The target is phosphoribosylformylglycinamidine synthase subunit PurS, from Actinomycetota.

Target sequence: MKATIYITRRPDIADPQGAAVLRGVHDLGFAQVDSIRIDKVITIELGATDLDGARADVEAMCEKLLANPVMEDYRIVLHEDDGDA

Starting antibody Fv, numbered sequentially along each chain: VH: EVQLLESGGGVVQPGGSLRLSCAASGFTLRDHTMNWVRQAPGRGLEWVSAIRPISGRTYYADSVKGRFTISRDNSKNTLYLQMNSLRAEDTAVYYCAKESVLEVPSDYYAAIGYWGQGTLVTVSS VL: DIVMTQSPLSLPVTPGEPASISCRSSQSDPFPGLPDQLDWYLQKPGQSPQLLIYLVSNRASGVPDRFSGSGSGTDFTLKISRVEAEDVGVYYCMQLSSSRYTFGQGTRLEIK

The predicted pose of the binder on its target:
């Protein structure tokens, strides 16, 4: 089973990294770029067999470690193995 | 076989307190996001609070923040909502709601899938 | 602050006719490339709400195929191809963002 975790800053939280990259992109001559956002994607491989348990465990990892609970939102996508190996 | 049964509703004076309970069966409460949602008489649904599985991190609507506390007792498989400093606008049916893991082709996401029957809270002089 | 706006708020329909309910969000889902977290609930008279459609277009278990959802960004639509008497109730859209749920005002569907 795989879990993919998408992590983004909350809309009301400043993104200094995105702002710095945007300035750099403008300095390179790409003046038409209106905004840049830097997000994270984390992929987890786990041996879990129960969807509810796997979801709960991944969510706990996000709440405790993988995402900053003050500054970030996250979204968990679970993928079952097809068995075509 | 998922069942959610709210209790503890009643009539209370403004400024009073009340604790709602939601007895859960057919699943382990600790492993799912649980929510309280309310509906004032003749009005629409309003989300009140959530508690995350395992970590127990809590979230509140601005209208209740600082006055309401969501909690759970995993040994009793029961969700709670402690309501303090009650106001007339808190008058509503309060629903306990369970998040479910739901299939989208090749993937799984979460949404509220199960609701209790609701318990009426009336705040009046 | 997310505001969810439904229209119409009252929807009288002749049995067998189609119905359409609009939901508009003040804010787009922040995860481009993922399904929008936009769900639809039905509350039949005297009952608790029940999940009808999740993630814009996916029917919950037991929901007839005459129900369909569509939309993206900030504009979403629930359609009933042929309204039946059992479809009476209040329909709510809901968006999850920043660990908060926000419901629309509800659309009351009634049989003429």
């Amino acid at each position: 089973m795989k879990a993919t975790i998408y992590i983004t800053r909350r809309p009301d939280i400043a993104d200094p990294q995105g702002a710095a990259v945007l300035r750099g992109v403008h300095d390179l001559g790409f003046a038409q770029v209106d905004s840049i956002r830097i997000d994270k994607v984390i992929t987890i491989e786990l041996g879990a067999t129960d969807l509810d348990g796997a979801r709960a465990d991944v969510e706990a990892m996000c709440e405790k470690l993988l995402a900053n609970p003050v500054m970030e939102d996250y979204r968990i996508v679970l993928h079952e193995d097809d068995g075509d190996a | 076989e998922v069942q959610l049964l709210e209790s503890g509703g009643g009539v209370v004076q403004p400024g009073g307190s009340l604790r709602l309970s939601c007895a859960a069966s057919g699943f382990t409460l600790r492993d799912h996001t649980m929510n309280w949602v309310r509906q004032a008489p003749g009005r629409g649904l309003e989300w009140v609070s959530a508690i995350r599985p395992i970590s127990g991190r809590t979230y509140y609507a601005d209208s209740v923040k600082g006055r309401f506390t969501i909690s759970r007792d995993n040994s009793k498989n029961t969700l709670y909502l402690q309501m303090n400093s009650l106001r007339a606008e808190d008058t509503a049916v309060y629903y306990c709601a369970k998040e479910s893991v739901l299939e989208v082709p090749s993937d799984y996401y979460a949404a509220i899938g199960y609701w209790g029957q609701g318990t009426l809270v009336t705040v009046s002089s | 602050d997310i505001v969810m706006t439904q229209s119409p708020l009252s929807l009288p329909v002749t049995p067998g006719e189609p119905a359409s309910i609009s939901c508009r969000s003040s804010q787009s889902d922040p995860f481009p490339g993922l399904p929008d977290q936009l769900d639809w609930y039905l509350q039949k008279p005297g009952q608790s709400p029940q999940l009808l459609i999740y993630l814009v277009s996916n029917r919950a278990s037991g929901v007839p195929d005459r129900f369909s959802g569509s939309g993206s960004g900030t504009d979403f639509t629930l359609k009933i191809s042929r309204v039946e008497a059992e479809d009476v109730g209040v329909y709510y859209c809901m968006q999850l963002s920043s660990s908060r749920y926000t419901f629309g005002q509800g659309t009351r569907l009634e049989i003429k």

All structures and binding effects here are computed, and none is measured.

In the first round, heavy-chain P53H/I54W is predicted to harm binding. In the starting design these CDR-H2 residues lie against a target helix, P53 on A56 and E59, and I54 on A56 and A60. The variant cannot be placed with confidence. A surface of alanines probably leaves little room for larger rings, though either substitution could be responsible. The starting design remains the incumbent.

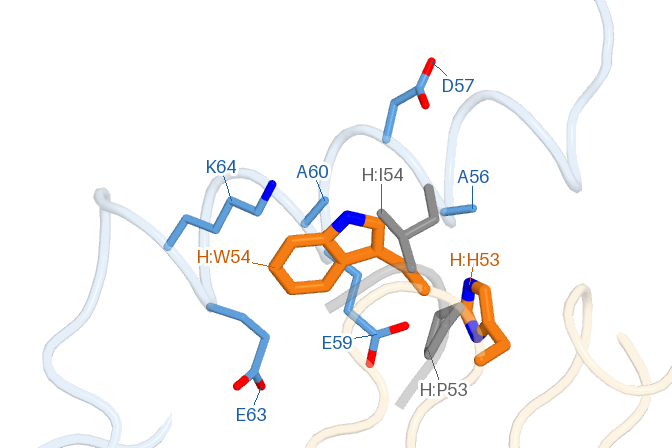
Heavy-chain P53H/I54W near target A56, E59 and A60, with old side chains gray, new ones orange and target residues blue. Only one of the repeated predictions is pictured each time, with dashes for its possible hydrogen bonds; the discussion ignores those that don't recur across predictions.

With heavy-chain Y59P/S106R, the modelled interaction is essentially unaffected. R106 forms a salt bridge with target D82, but proline gives up the hydrogen bond from Y59 to target E63, and heavy-chain R52 and R57 also lose polar contacts with that glutamate. Gain and loss may cancel, and neither substitution is kept.

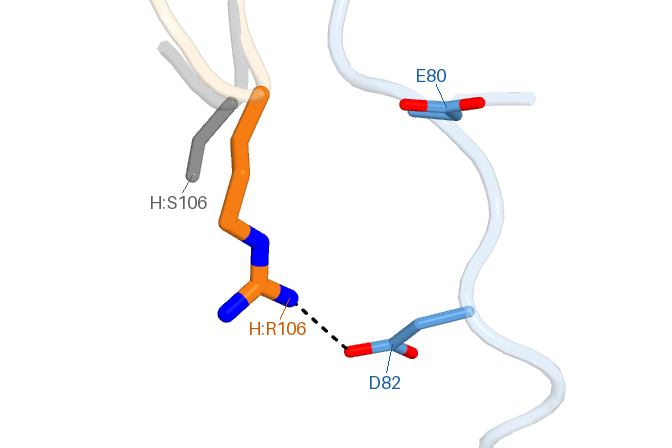
Heavy-chain S106R with target E80 and D82.

Against the incumbent, light-chain S98G keeps predicted affinity at baseline. The CDR-L3 serine hydrogen-bonds to target D73, which glycine only grazes, so that bond seems to contribute little. The serine stays.

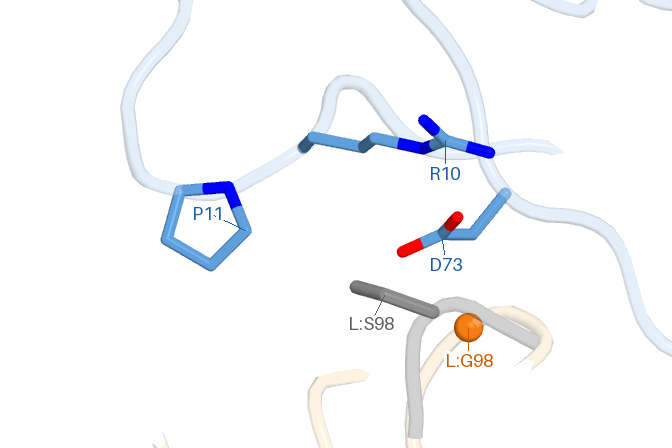
Light-chain S98G with target R10, P11 and D73.

I expect heavy-chain D31R with light-chain Q37R to strengthen binding. Heavy-chain D31 hardly reaches target D52 and A56, whereas arginine pairs with D50 in a nearby loop. Light-chain R37 still rests on target R75, trading glutamine's hydrogen bond for a close like charge, but gains a salt bridge to D73. Both arginines find carboxylates, which plausibly outweighs the repulsion, although their shares cannot be separated. This variant becomes the incumbent.

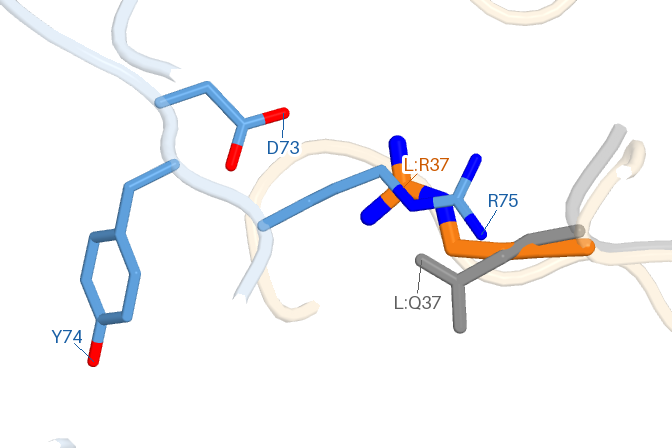
Light-chain Q37R with target D73, Y74 and R75.

The heavy-chain D107F variant is predicted to bind about as well. Phenylalanine preserves the CDR-H3 contact with target V77 but loses aspartate's hydrogen bond to H79. The ring apparently offers no net advantage and is not adopted.

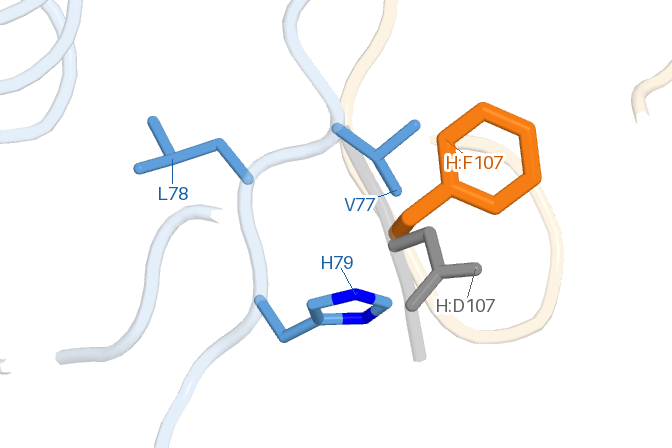
Heavy-chain D107F with target V77, L78 and H79.

Heavy-chain I54W/E99S lowers computed affinity. Serine would remove a negative charge close to target E59, but no reliable pose emerges to show any benefit. Tryptophan over target A56 and A60 is shared with the first round, making it the likelier culprit, though it is never tested alone. The pair is dropped.

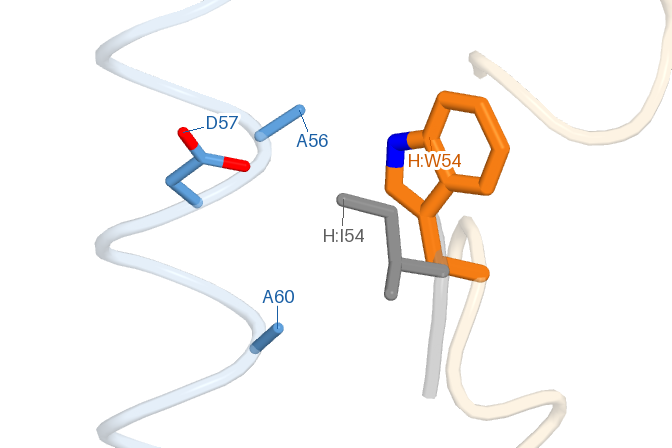
Heavy-chain I54W with target A56, D57 and A60.

For binding, heavy-chain D107Y with light-chain L34Y is predicted to be detrimental. Y107 lies against target V77 and H79 without the old hydrogen bond. Y34 retains leucine's contacts with target Y6, R75 and V77 and adds a hydrogen bond to Y6, but light-chain D29 loses its salt bridge to R75. Since a ring at heavy-chain 107 was tolerated earlier, I suspect the bulkier Y34 disturbs CDR-L1. Neither is retained.

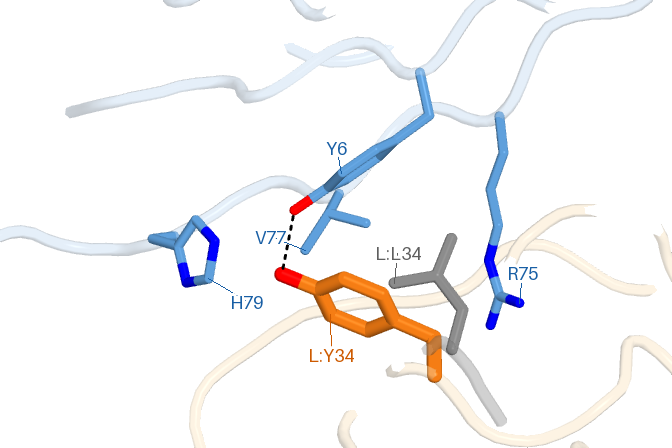
Light-chain L34Y with target Y6, R75, V77 and H79.

Under light-chain D29K/P35V, the modelled interaction is strongly disfavoured. Both original residues hold target R75, D29 through a salt bridge and P35 through a backbone hydrogen bond. The variant has no dependable pose. Lysine would put a positive charge by the arginine, and removing proline could loosen the loop, so either may contribute. The incumbent stands.

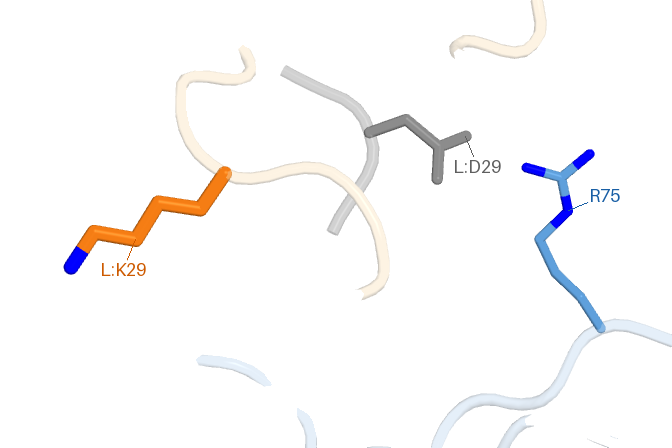
Light-chain D29K, laid onto the earlier design's pose, with target R75.

Relative to the incumbent, light-chain F31M reduces predicted affinity and is set aside. F31 spreads across the target's strands, touching Y6, I7, T8, D73, Y74 and R75. With methionine, the binding geometry becomes uncertain. A flexible hydrophobic chain seems a poor replacement for a flat, rigid ring here.

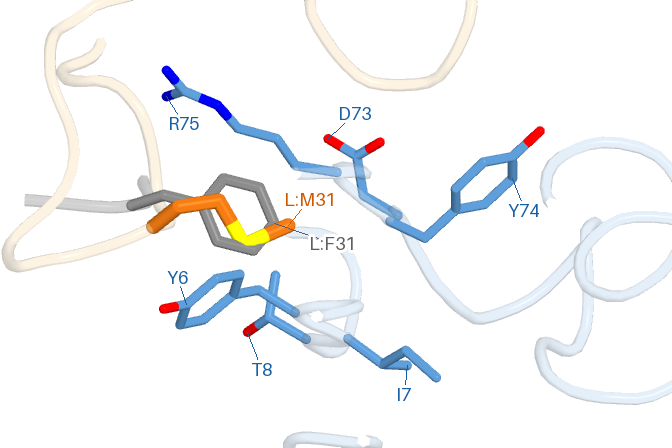
Light-chain F31M with target Y6, I7, T8, D73, Y74 and R75.

My expectation is that light-chain F31R greatly weakens binding. Again the model finds no convincing placement. Arginine gives up the same aromatic packing and would also bring a positive charge near target R75, which may explain why it fares worse than methionine. F31 stays.

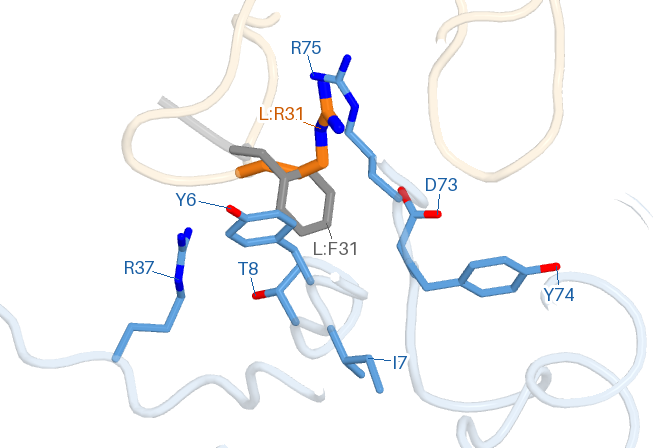
Light-chain F31R, laid onto the earlier design's pose, with target Y6, I7, T8, R37, D73, Y74 and R75.

The light-chain S99Q variant binds better in the prediction. Serine only brushes target D73, while the longer glutamine also reaches toward P69, E72 and Y74, and heavy-chain Y59 now settles against P69. Glutamine's contacts are faint, so a better fit at this edge is only a tentative explanation. S99Q joins the incumbent.

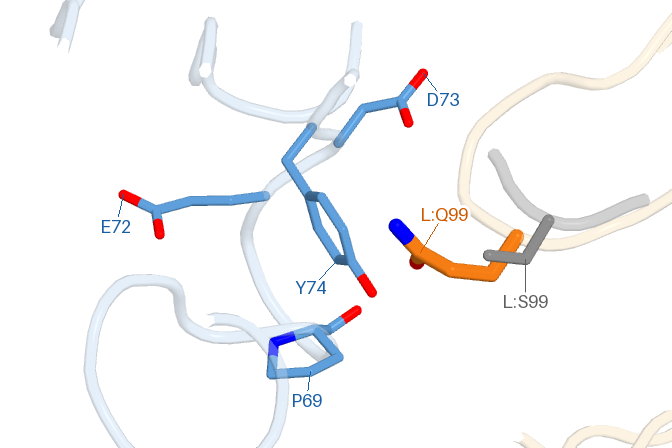
Light-chain S99Q with target P69, E72, D73 and Y74.

Light-chain L34I brings computed affinity down. Isoleucine still touches target Y6 and R75 but no longer V77. Light-chain P35 loses its backbone hydrogen bond to R75, though light-chain L96 gains one, and light-chain R37 loses its salt bridge to target D73. The isomers differ only in branching, which suggests that shape matters closely here. Leucine is kept.

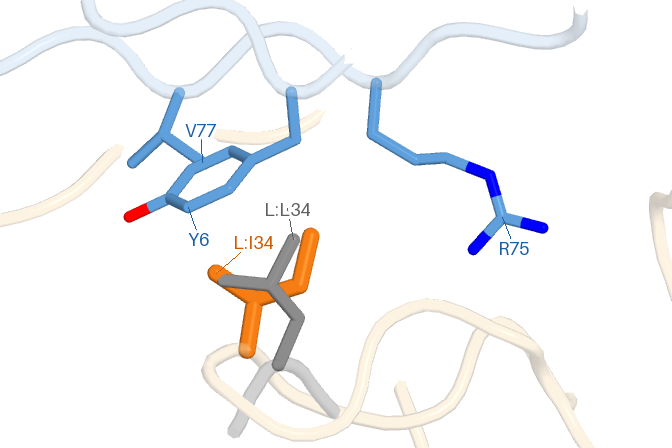
Light-chain L34I with target Y6, R75 and V77.

Heavy-chain R57Y/S106R is predicted to be inconsequential for binding. Tyrosine still leans on target E63 but forfeits arginine's salt bridge, its hydrogen bond to the E63 backbone and its contact with P69. R106 this time bonds backbone to backbone with target E80, which needs no arginine side chain. Either the changes offset each other or R57 matters less than its contacts suggest. The incumbent is unchanged.

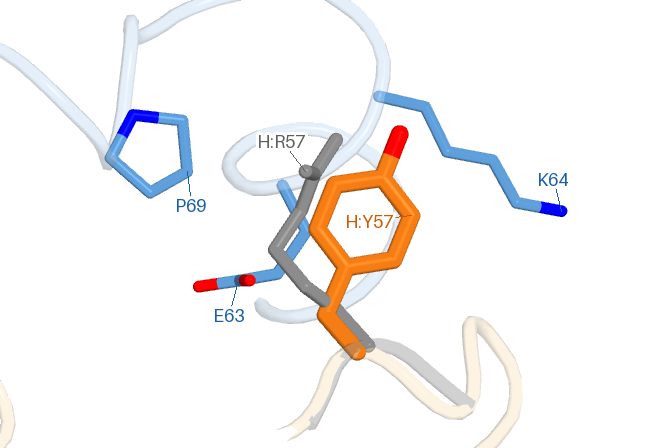
Heavy-chain R57Y with target E63, K64 and P69.

With light-chain S97R, the computed interaction stays about the same. Serine scarcely meets target D73, and arginine finds no lasting partner. Light-chain S98 gains a hydrogen bond to D73, while light-chain R37 loses its salt bridge there and heavy-chain Y59 loses packing. A nearby carboxylate is evidently no guarantee that an arginine will help, and this one is not kept.

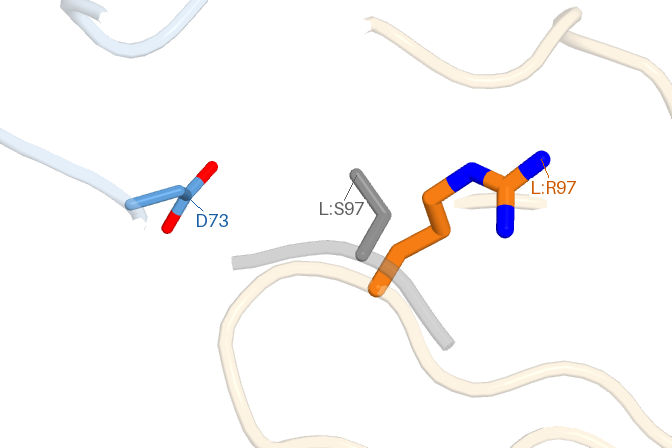
Light-chain S97R with target D73.

Compared with the incumbent, heavy-chain I54G with light-chain L34F sharply lowers predicted affinity. Glycine all but abandons isoleucine's packing on target A56, D57 and A60, and heavy-chain Y59 and V101 come away from P69 and R55, respectively. Phenylalanine touches the same target residues as leucine. The stripped helix contact is the more visible damage, but every replacement of L34 has accompanied a decline, so the blame is unresolved. Both are discarded.

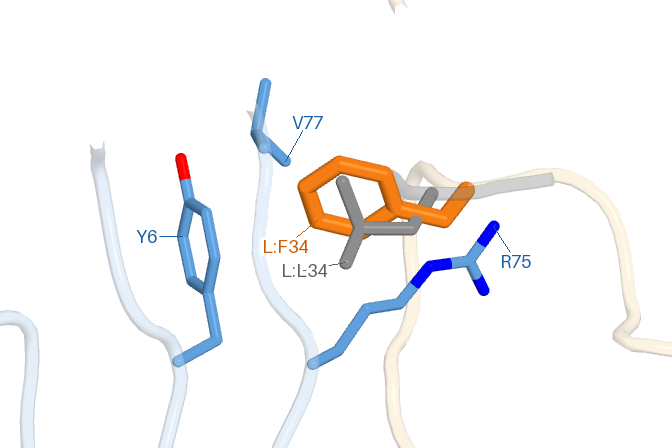
Light-chain L34F with target Y6, R75 and V77.

I expect heavy-chain R52K to tighten binding. Arginine forms salt bridges with target E59 and E63, whereas lysine packs against both and pairs only with E59. The slimmer side chain may sit more comfortably on the helix, but the contacts do not clearly explain the gain. R52K is carried forward.

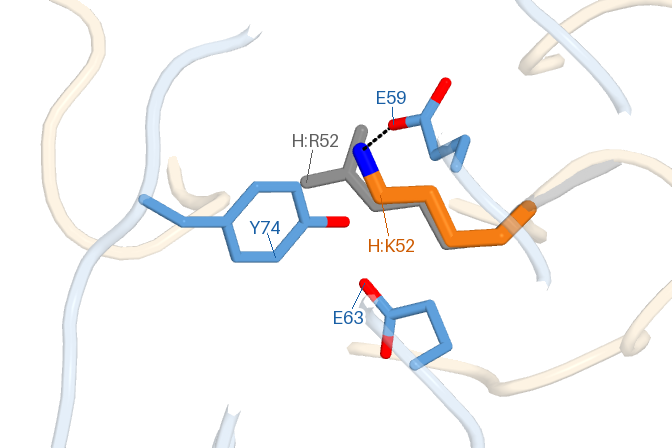
Heavy-chain R52K with target E59, E63 and Y74.

The light-chain L55N variant is predicted to bind far worse. This CDR-L2 leucine makes only glancing contact with target R75, and asparagine makes no steady contact. The losses appear in the heavy chain: K52 stops packing on target E59, D107 trades its hydrogen bond to H79 for one to the L78 backbone, and Y108 loses its backbone pairing with L78. I infer that L55 supports the binding loops, and it stays.

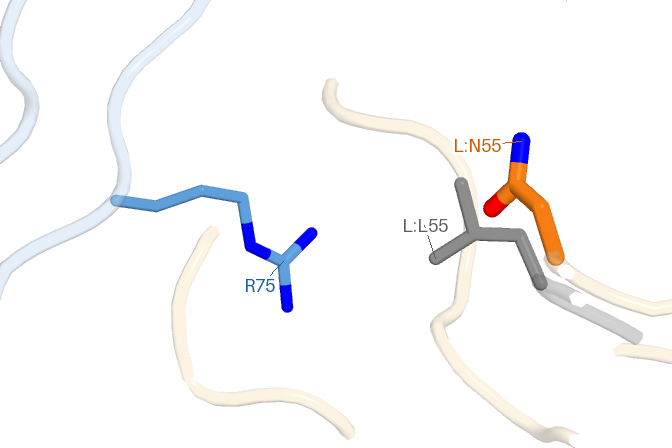
Light-chain L55N with target R75.

Heavy-chain E103R/A110S raises computed affinity. E103 has no steady target partner, whereas arginine forms a salt bridge with target E80, and heavy-chain S106 gains a backbone hydrogen bond to the same residue. S110 largely relinquishes alanine's packing on target R55, and heavy-chain E99 no longer lies close to target E59. Reversing the charge near an acidic loop is the most plausible cause, though neither substitution is tested alone. Both are kept.

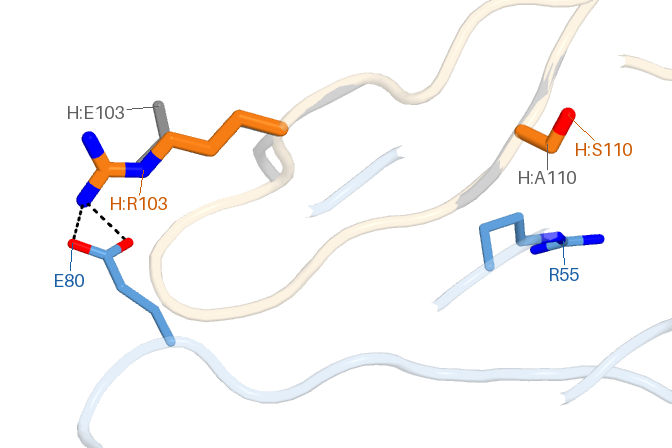
Heavy-chain E103R/A110S with target R55 and E80.

The best design overall carries heavy-chain D31R/R52K/E103R/A110S and light-chain Q37R/S99Q. It is predicted to bind far better than the start, with moderate confidence in the modelled interface.

Final sequence: VH: EVQLLESGGGVVQPGGSLRLSCAASGFTLRRHTMNWVRQAPGRGLEWVSAIKPISGRTYYADSVKGRFTISRDNSKNTLYLQMNSLRAEDTAVYYCAKESVLRVPSDYYSAIGYWGQGTLVTVSS VL: DIVMTQSPLSLPVTPGEPASISCRSSQSDPFPGLPDRLDWYLQKPGQSPQLLIYLVSNRASGVPDRFSGSGSGTDFTLKISRVEAEDVGVYYCMQLSSQRYTFGQGTRLEIK

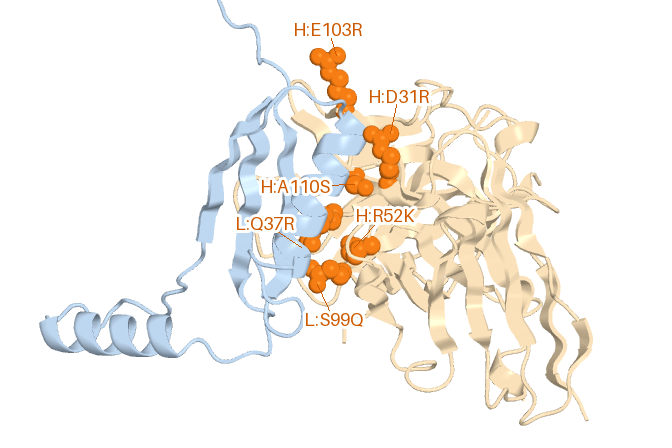
The whole final complex, with the target pale blue, the binder pale orange and side chains that differ from the start as orange spheres.

On the target's strands, the predictions favour a closely fitted CDR-L1: an aromatic ring at light-chain 31, leucine at 34, and D29 and P35 holding target R75. Glutamine suits light-chain 99, where it finally hydrogen-bonds to target D73 and packs on Y74. Light-chain 55 needs its leucine despite little direct contact. Heavy-chain Y108 keeps its backbone pairing with target L78 in the final model, though no substitution probes it.

On the helix, the predictions favour compact hydrophobic residues, heavy-chain P53 and I54, over target A56 and A60, with lysine at heavy-chain 52 facing E59. Positive charge appears useful where it reaches a carboxylate: heavy-chain R31 to target D50, heavy-chain R103 to E80 and light-chain R37 to D73, although each arrived with another substitution. Arginine at heavy-chain 106 or light-chain 97 brings no evident benefit. The predictions argue against tryptophan or glycine at heavy-chain 54, positive charge at light-chain 29 or 31, and reshaping light-chain 34.